Biochemist: How does a minibinder grip a site that combines a greasy helix, exposed strand backbone and acidic loops? The target is a DUF4249 family protein, possibly just one domain.

Target: MKKVFLLMLFPFLMSFQCEDDFENAGFETSYKIQNNSNVDLFYIDESNQISQIAQQSSSIIGSTLNNETIAVMPTASLLFETIKLYASENGDYVLRYQQTPVDDELWVLSEPLENVFEYTLIITDQLLD

Starting binder: DEELRAVLEFLEKERGRHIRKGRYLYQRWLKENGLKVPMNMRAISVSEIIAVLEQSDDPLARKAIRNFRMAEFLDAMIEYILNN

Backbone model:
Amino acid sequence: MKKVFLLMLFPFLMSFQCEDDFENAGFETSYKIQNNSNVDLFYIDESNQISQIAQQSSSIIGSTLNNETIAVMPTASLLFETIKLYASENGDYVLRYQQTPVDDELWVLSEPLENVFEYTLIITDQLLD
Amino acid sequence: DEELRAVLEFLEKERGRHIRKGRYLYQRWLKENGLKVPMNMRAISVSEIIAVLEQSDDPLARKAIRNFRMAEFLDAMIEYILNN
């Protein structure tokens, strides 16, 4: 029963694919901060609010889509010009890491899914001095 | 079941493609209307995007919504197959 249903749907689904030839909107690039340190990190988001990246966790801080088959480097994204990461020390936020301006060479590119690209910035305890 | 797995993979890939296309079209719609493009498009839910775009008569907005509706349909098909 499931196989007959699926076979009947396949020609229908194929007709939907033919309409997309002129708009290739299939490529996404995400920018991730991987906090491999023993401290919670904080940054000031687009709304001037404090966002947390917990210790030993990660956060996607931005993404962009394009009509080309190429990942968009952090500097080419036009989403951010700097990276500033703070730690909480005695009730105060203290700057512990920055890229001013963003440096593409410090980010690691991967393709976790077909047509989905990811640039990862890995933060370690040594980087936080 | 190899045949069923292959169909599910195709449906997931198509759902993802329609979501990305919808988000791309929303990004274009924002730029064309002089609105700020959010730094993280993944942080905005599809339902929030649709709610904004439904207020527009722009062809870009309608095309973006159609892609999101196709993704919803594909998601429903996947759920049906997984539960039956």

Structural biologist: It has to bury hydrocarbon while satisfying nearby polar groups. All structures and binding outcomes here are computed predictions, not measurements. Swaps are in the binder, the residues they contact are the target's, and the parent is the best design so far.

Biochemist: Take F10H/R42F. F10, in the first helix, rests on target L13. Loop residue R42 lies against I60, pairs with E28 and hydrogen-bonds to S30 and S63. Is this mutant a stronger partner?

Structural biologist: No, a far weaker predicted partner, with no reliable placement. Histidine probably suits the greasy helix poorly, and phenylalanine cannot replace arginine's polar bonds.

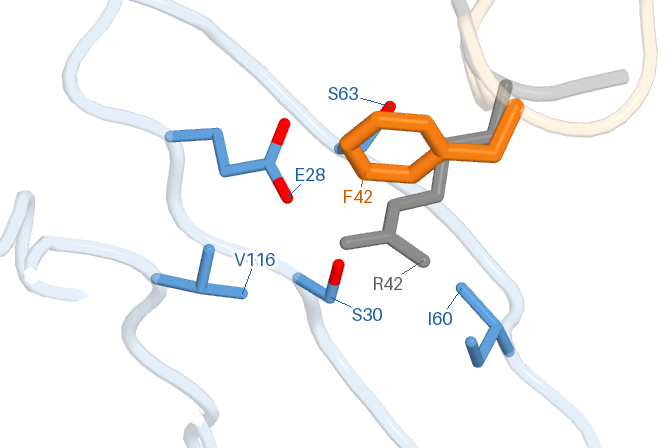
R42F beside target E28, S30, I60 and S63, with old side chains gray, new ones orange and target residues blue. Dashes in these pictures mark polar contacts in a single prediction; some don't hold up in repeat predictions, and the text doesn't count them.

Biochemist: In the first helix, R20 bonds to the G26 backbone and touches L65 and V116; R23 also touches L65. True or false: R20H/R23A costs binding.

Structural biologist: True, the predicted loss is large. No dependable complex emerges, perhaps because both shorter side chains leave L65 uncovered.

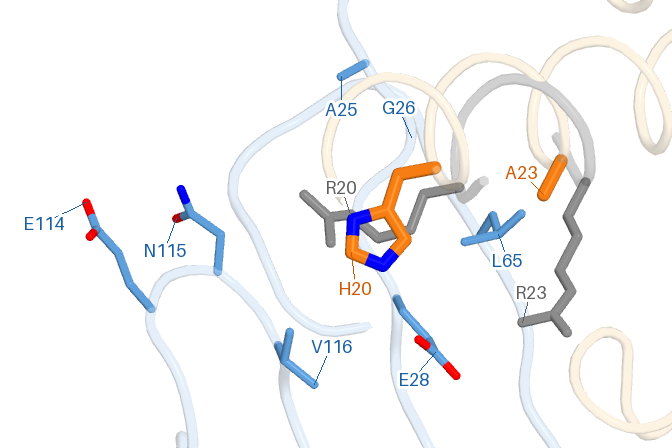
R20H/R23A near target G26, L65 and V116.

Biochemist: Suppose we introduce E14F/R28F/N40L/K63R. E14 bonds to Q17, R28 grazes E23, N40 bonds to the I60 backbone, and K63 pairs with E23. What happens?

Structural biologist: Binding would probably weaken, and the placement is uncertain. Phenylalanine and leucine cannot make those side-chain hydrogen bonds, but blame could lie with any swap.

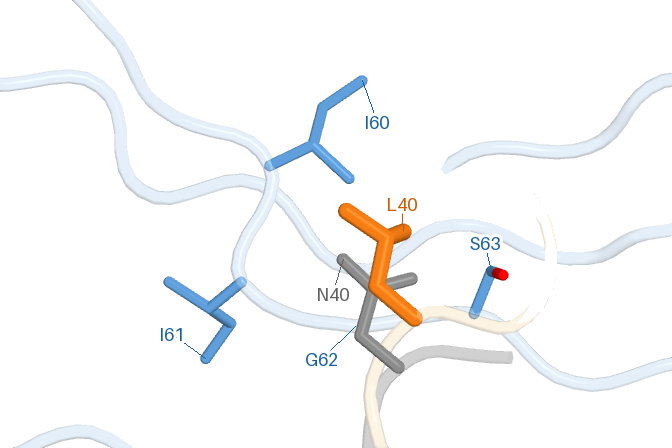
N40L near target I60, G62 and S63.

Biochemist: M41 touches L65 and bonds through its backbone to S63, next to R42 and its E28 salt bridge. Should M41S/R42S bind worse?

Structural biologist: Yes, far worse in the prediction, without a convincing arrangement. Shrinking both neighbors may strip too much surface from the loop.

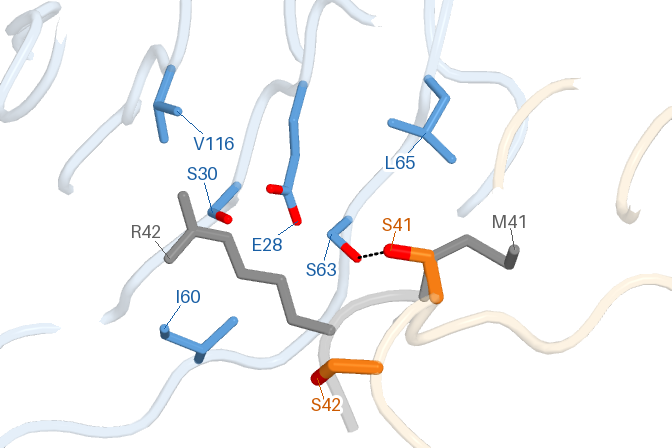
M41S/R42S near target E28, S63 and L65.

Biochemist: K21, in the first helix, pairs with D20 and touches A25; M41 still meets L65. Is the complex more or less stable with K21Y/M41T?

Structural biologist: Less stable, as modelled. Tyrosine meets F22 and A25, and threonine adds a bond to S63. That apparently fails to repay the lost salt bridges to D20 and E23 and the lost L65 contacts.

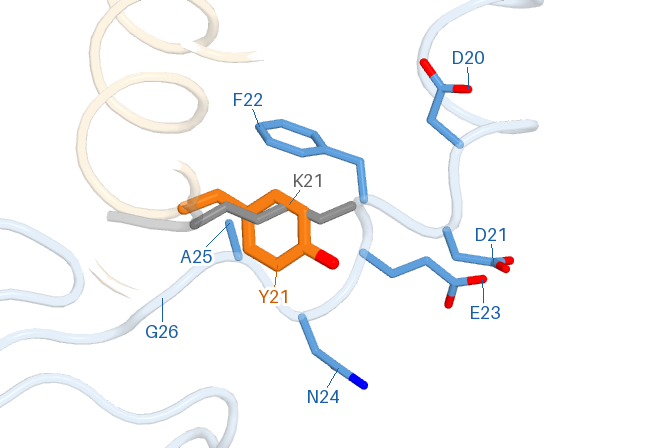
K21Y near target D20, F22 and A25.

Biochemist: D1 only brushes target K3, and L25 brushes E23. Does D1H/L25P make a stronger partner?

Structural biologist: No, a far weaker one is predicted, with no trustworthy pose. Such faint contacts explain little, but proline probably disrupts the first helix.

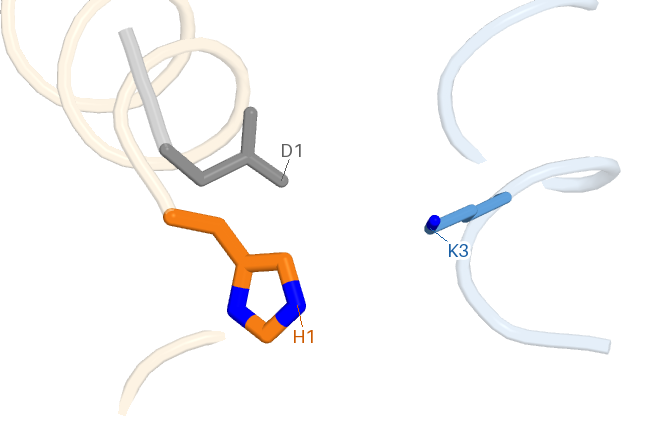
D1H near target K3.

Biochemist: H18 skims D20. Loop residue M39 touches E46, I61 and F80, with backbone bonds to E46 and S63. True or false: H18Q/M39R costs binding.

Structural biologist: False; predicted binding improves, and this becomes the parent. Q18 makes no lasting contact. R39 keeps the backbone bonds, lies along E46, L79 and F80, and bonds to the L79 backbone. A long stem with a polar tip plausibly suits this spot, though neither swap is isolated.

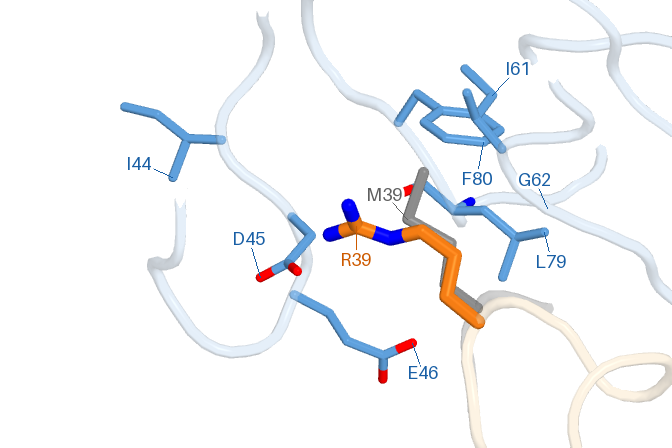
M39R near target E46, L79 and F80.

Biochemist: Suppose we add I65V/N67F, in the third helix, where neither residue steadily touches the target. What then?

Structural biologist: Binding would likely improve, so both carry forward. V65 stays clear, F67 grazes E19, and binder K63 gains F22 while K21 loses A25. These contacts hardly explain the gain.

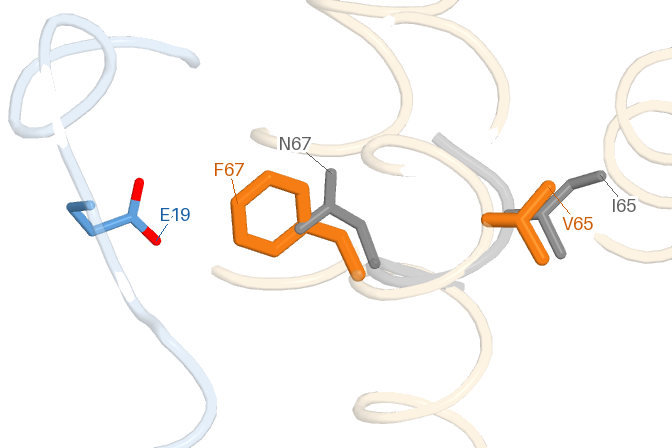
I65V/N67F with target E19.

Biochemist: R20 now lies against G26, L65 and V116, and R23 against L65. Should R20Y/R23Q bind worse?

Structural biologist: Yes, far worse by prediction, with no settled position. As with R20H/R23A, two long cations disappear, so reach or charge may matter here.

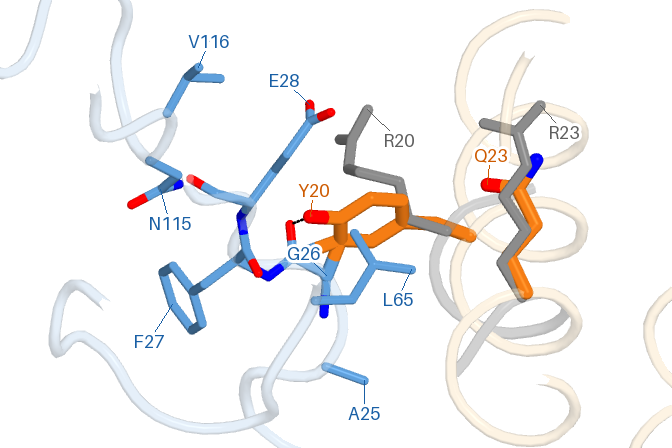
R20Y/R23Q near target G26, L65 and V116.

Biochemist: L25 now touches F22, and F67 grazes E19. Does L25M/F67R make the complex more or less stable?

Structural biologist: Less stable, computationally. M25 keeps F22 and R67 pairs with D20, but binder K63 loses F22. An exposed salt bridge may be worth little against competing water.

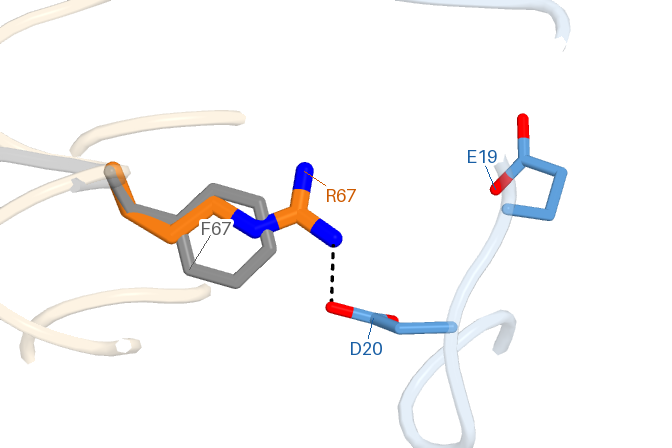
F67R near target E19 and D20.

Biochemist: Consider R23K/M41I/R42S/I44V. R23 and M41 touch L65, R42 engages E28, S30 and I60, and I44 has no steady partner. A stronger partner?

Structural biologist: Yes, stronger as predicted, and the new parent. K23 keeps L65, I41 retains only its S63 backbone bond, and V44 stays clear. S42 bonds to E28 and S63, while binder Y24 gains a bond to N67 and N84 to K2. So serine is tolerated at 42; the M41S/R42S result may reflect serine at 41 or the different parent.

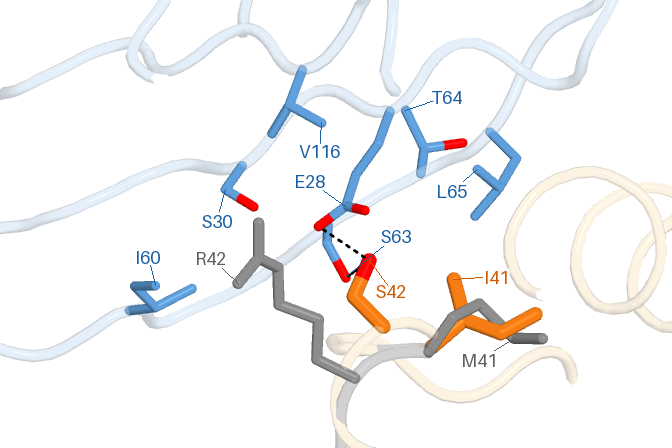
M41I/R42S near target E28, S63 and L65.

Biochemist: Q27, in the first helix, bonds to T64 and the L65 backbone; R39 touches E46 and F80. True or false: Q27M/R39E costs binding.

Structural biologist: True, predicted binding falls sharply, and no reliable complex forms. Methionine lacks the bonding amide, and glutamate probably repels E46.

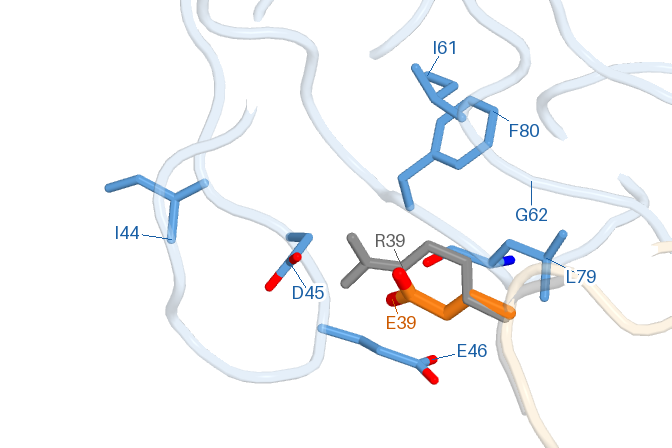
R39E near target D45, E46 and F80.

Biochemist: Suppose we try K36R/Y80F. Loop residue K36 pairs with E46, and Y80, in the third helix, rests on F5. What happens?

Structural biologist: Probably little change in binding, so the parent stays. Both contacts persist, though binder K23 loses L65. The charge and the ring seem sufficient, and the hydroxyl dispensable.

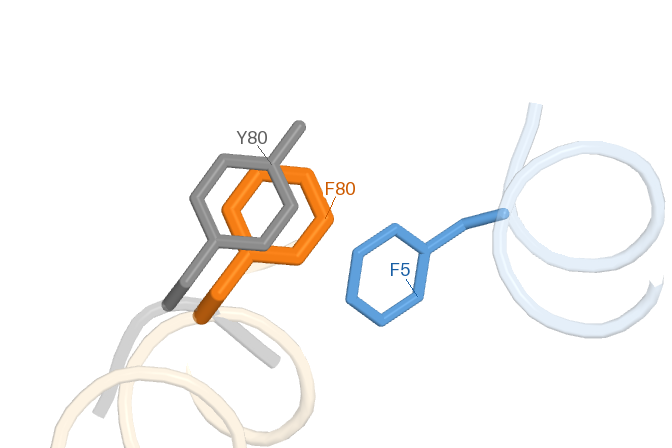
Y80F beside target F5.

Biochemist: L4 touches L6, F10 spans L13, F16 and Q17, N40 meets G62 and bonds to S63, and M70 touches F16. Should L4Y/F10L/N40E/M70L bind worse?

Structural biologist: Yes, it is expected to bind worse. Y4 adds K2 and L70 keeps F16, but L10 reaches only L13, and E40 touches I60 and G62 without the S63 bond. Either loss could contribute.

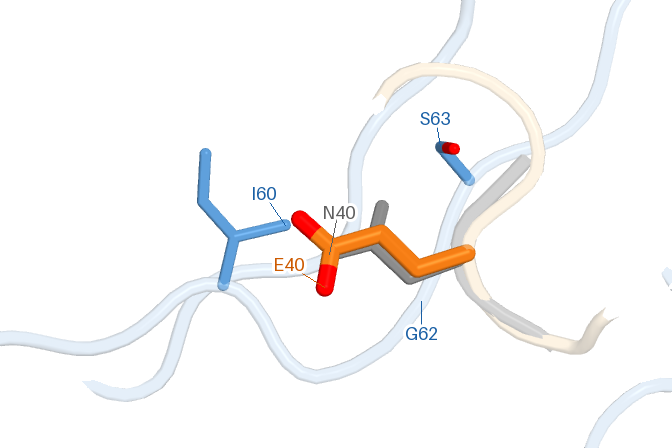
N40E near target I60, G62 and S63.

Biochemist: Q18 skims F16, R39 touches E46 and F80, I41 bonds to S63, and K63 has no steady contact. More or less stable with Q18L/R39L/I41M/K63R?

Structural biologist: Far less stable in the model. L18 makes no lasting contact, M41 reaches L65 and R63 meets F22. L39 trades F80 for L79, and binder N40 and S42 lose their side-chain bonds to S63, as S42 does to E28. Disturbing that network may outweigh the added packing.

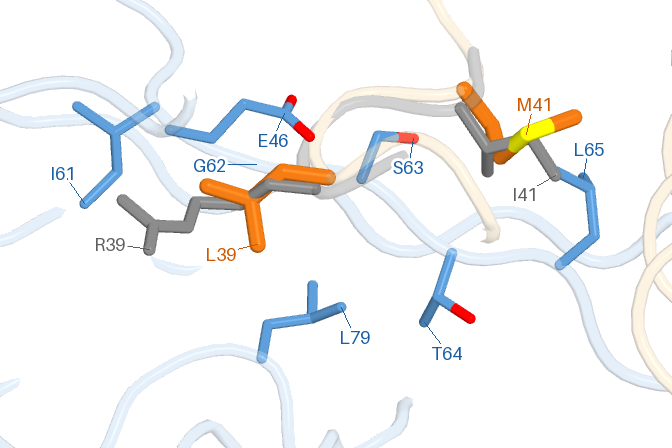
R39L/I41M near target E46, S63, L65 and L79.

Biochemist: F10 spans L13, F16 and Q17; R20 meets G26, L65 and V116; K36 pairs with E46; M77 touches L9. Is F10W/R20H/K36M/M77R a stronger partner?

Structural biologist: No, a much weaker predicted partner. W10 keeps only L13, H20 bonds to G26 but misses V116, M36 loses the salt bridge, and R77 merely brushes F5 and L9. Binder E14 and L74 also lose F16, so the damage is probably shared.

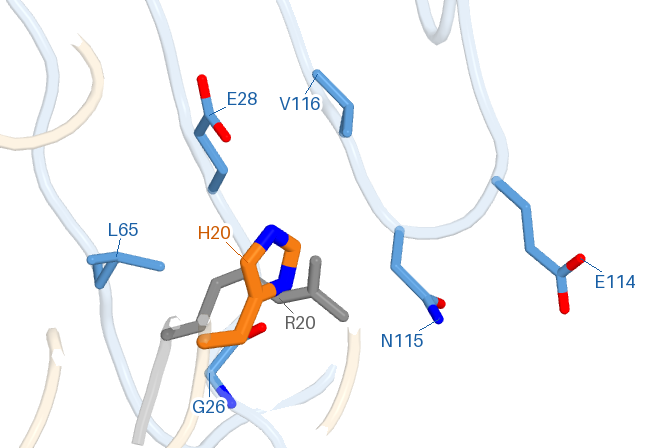
R20H near target G26, L65 and V116.

Biochemist: L11 touches L13, Y24 covers L65, N66 and N67, R39 meets E46 and F80, and M77 touches L9. True or false: L11Y/Y24N/R39L/M77Y costs binding.

Structural biologist: True, by a large predicted margin, and the binder shifts. Y11 keeps L13 and Y77 touches L6 and L9, but N24 retains only the N67 bond, and L39 again loses F80. Reduced coverage there is a plausible cause.

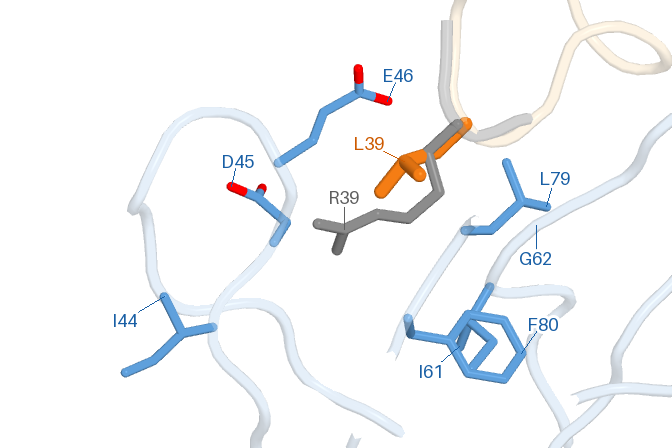
R39L near target E46, L79 and F80.

Biochemist: Which design is best overall?

Structural biologist: H18Q/R23K/M39R/M41I/R42S/I44V/I65V/N67F, predicted to bind far better than the start, with a confidently modelled interface.

Final binder: DEELRAVLEFLEKERGRQIRKGKYLYQRWLKENGLKVPRNISAVSVSEIIAVLEQSDDPLARKAVRFFRMAEFLDAMIEYILNN

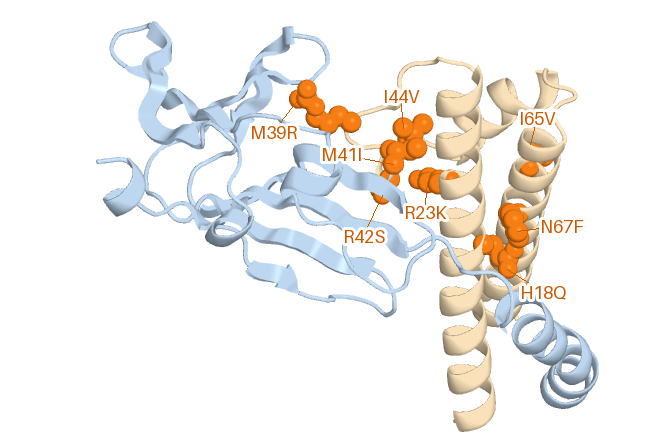
The final complex, target pale blue and binder pale orange, with changed side chains as orange spheres.

Biochemist: So what does this target want?

Structural biologist: The predictions favor a hydrophobic face against the target helix from F5 to F16, supplied by binder L4, V7, F10, L11, M70, F73, L74, M77, I81 and an aromatic at 80. Around target L65, they favor R20, a long cation at 23, the Y24 ring and the Q27 amide. In the binder loop, they favor cations at 36 and 39 near target E46, backbone bonds to target S63, a hydrophobic residue at 41, and polar N40 and S42.

They disfavor proline in the first helix, rings at 20, acid or leucine at 39, and replacing F10 or Y24. Since swaps always come in groups, each single-position preference remains an inference.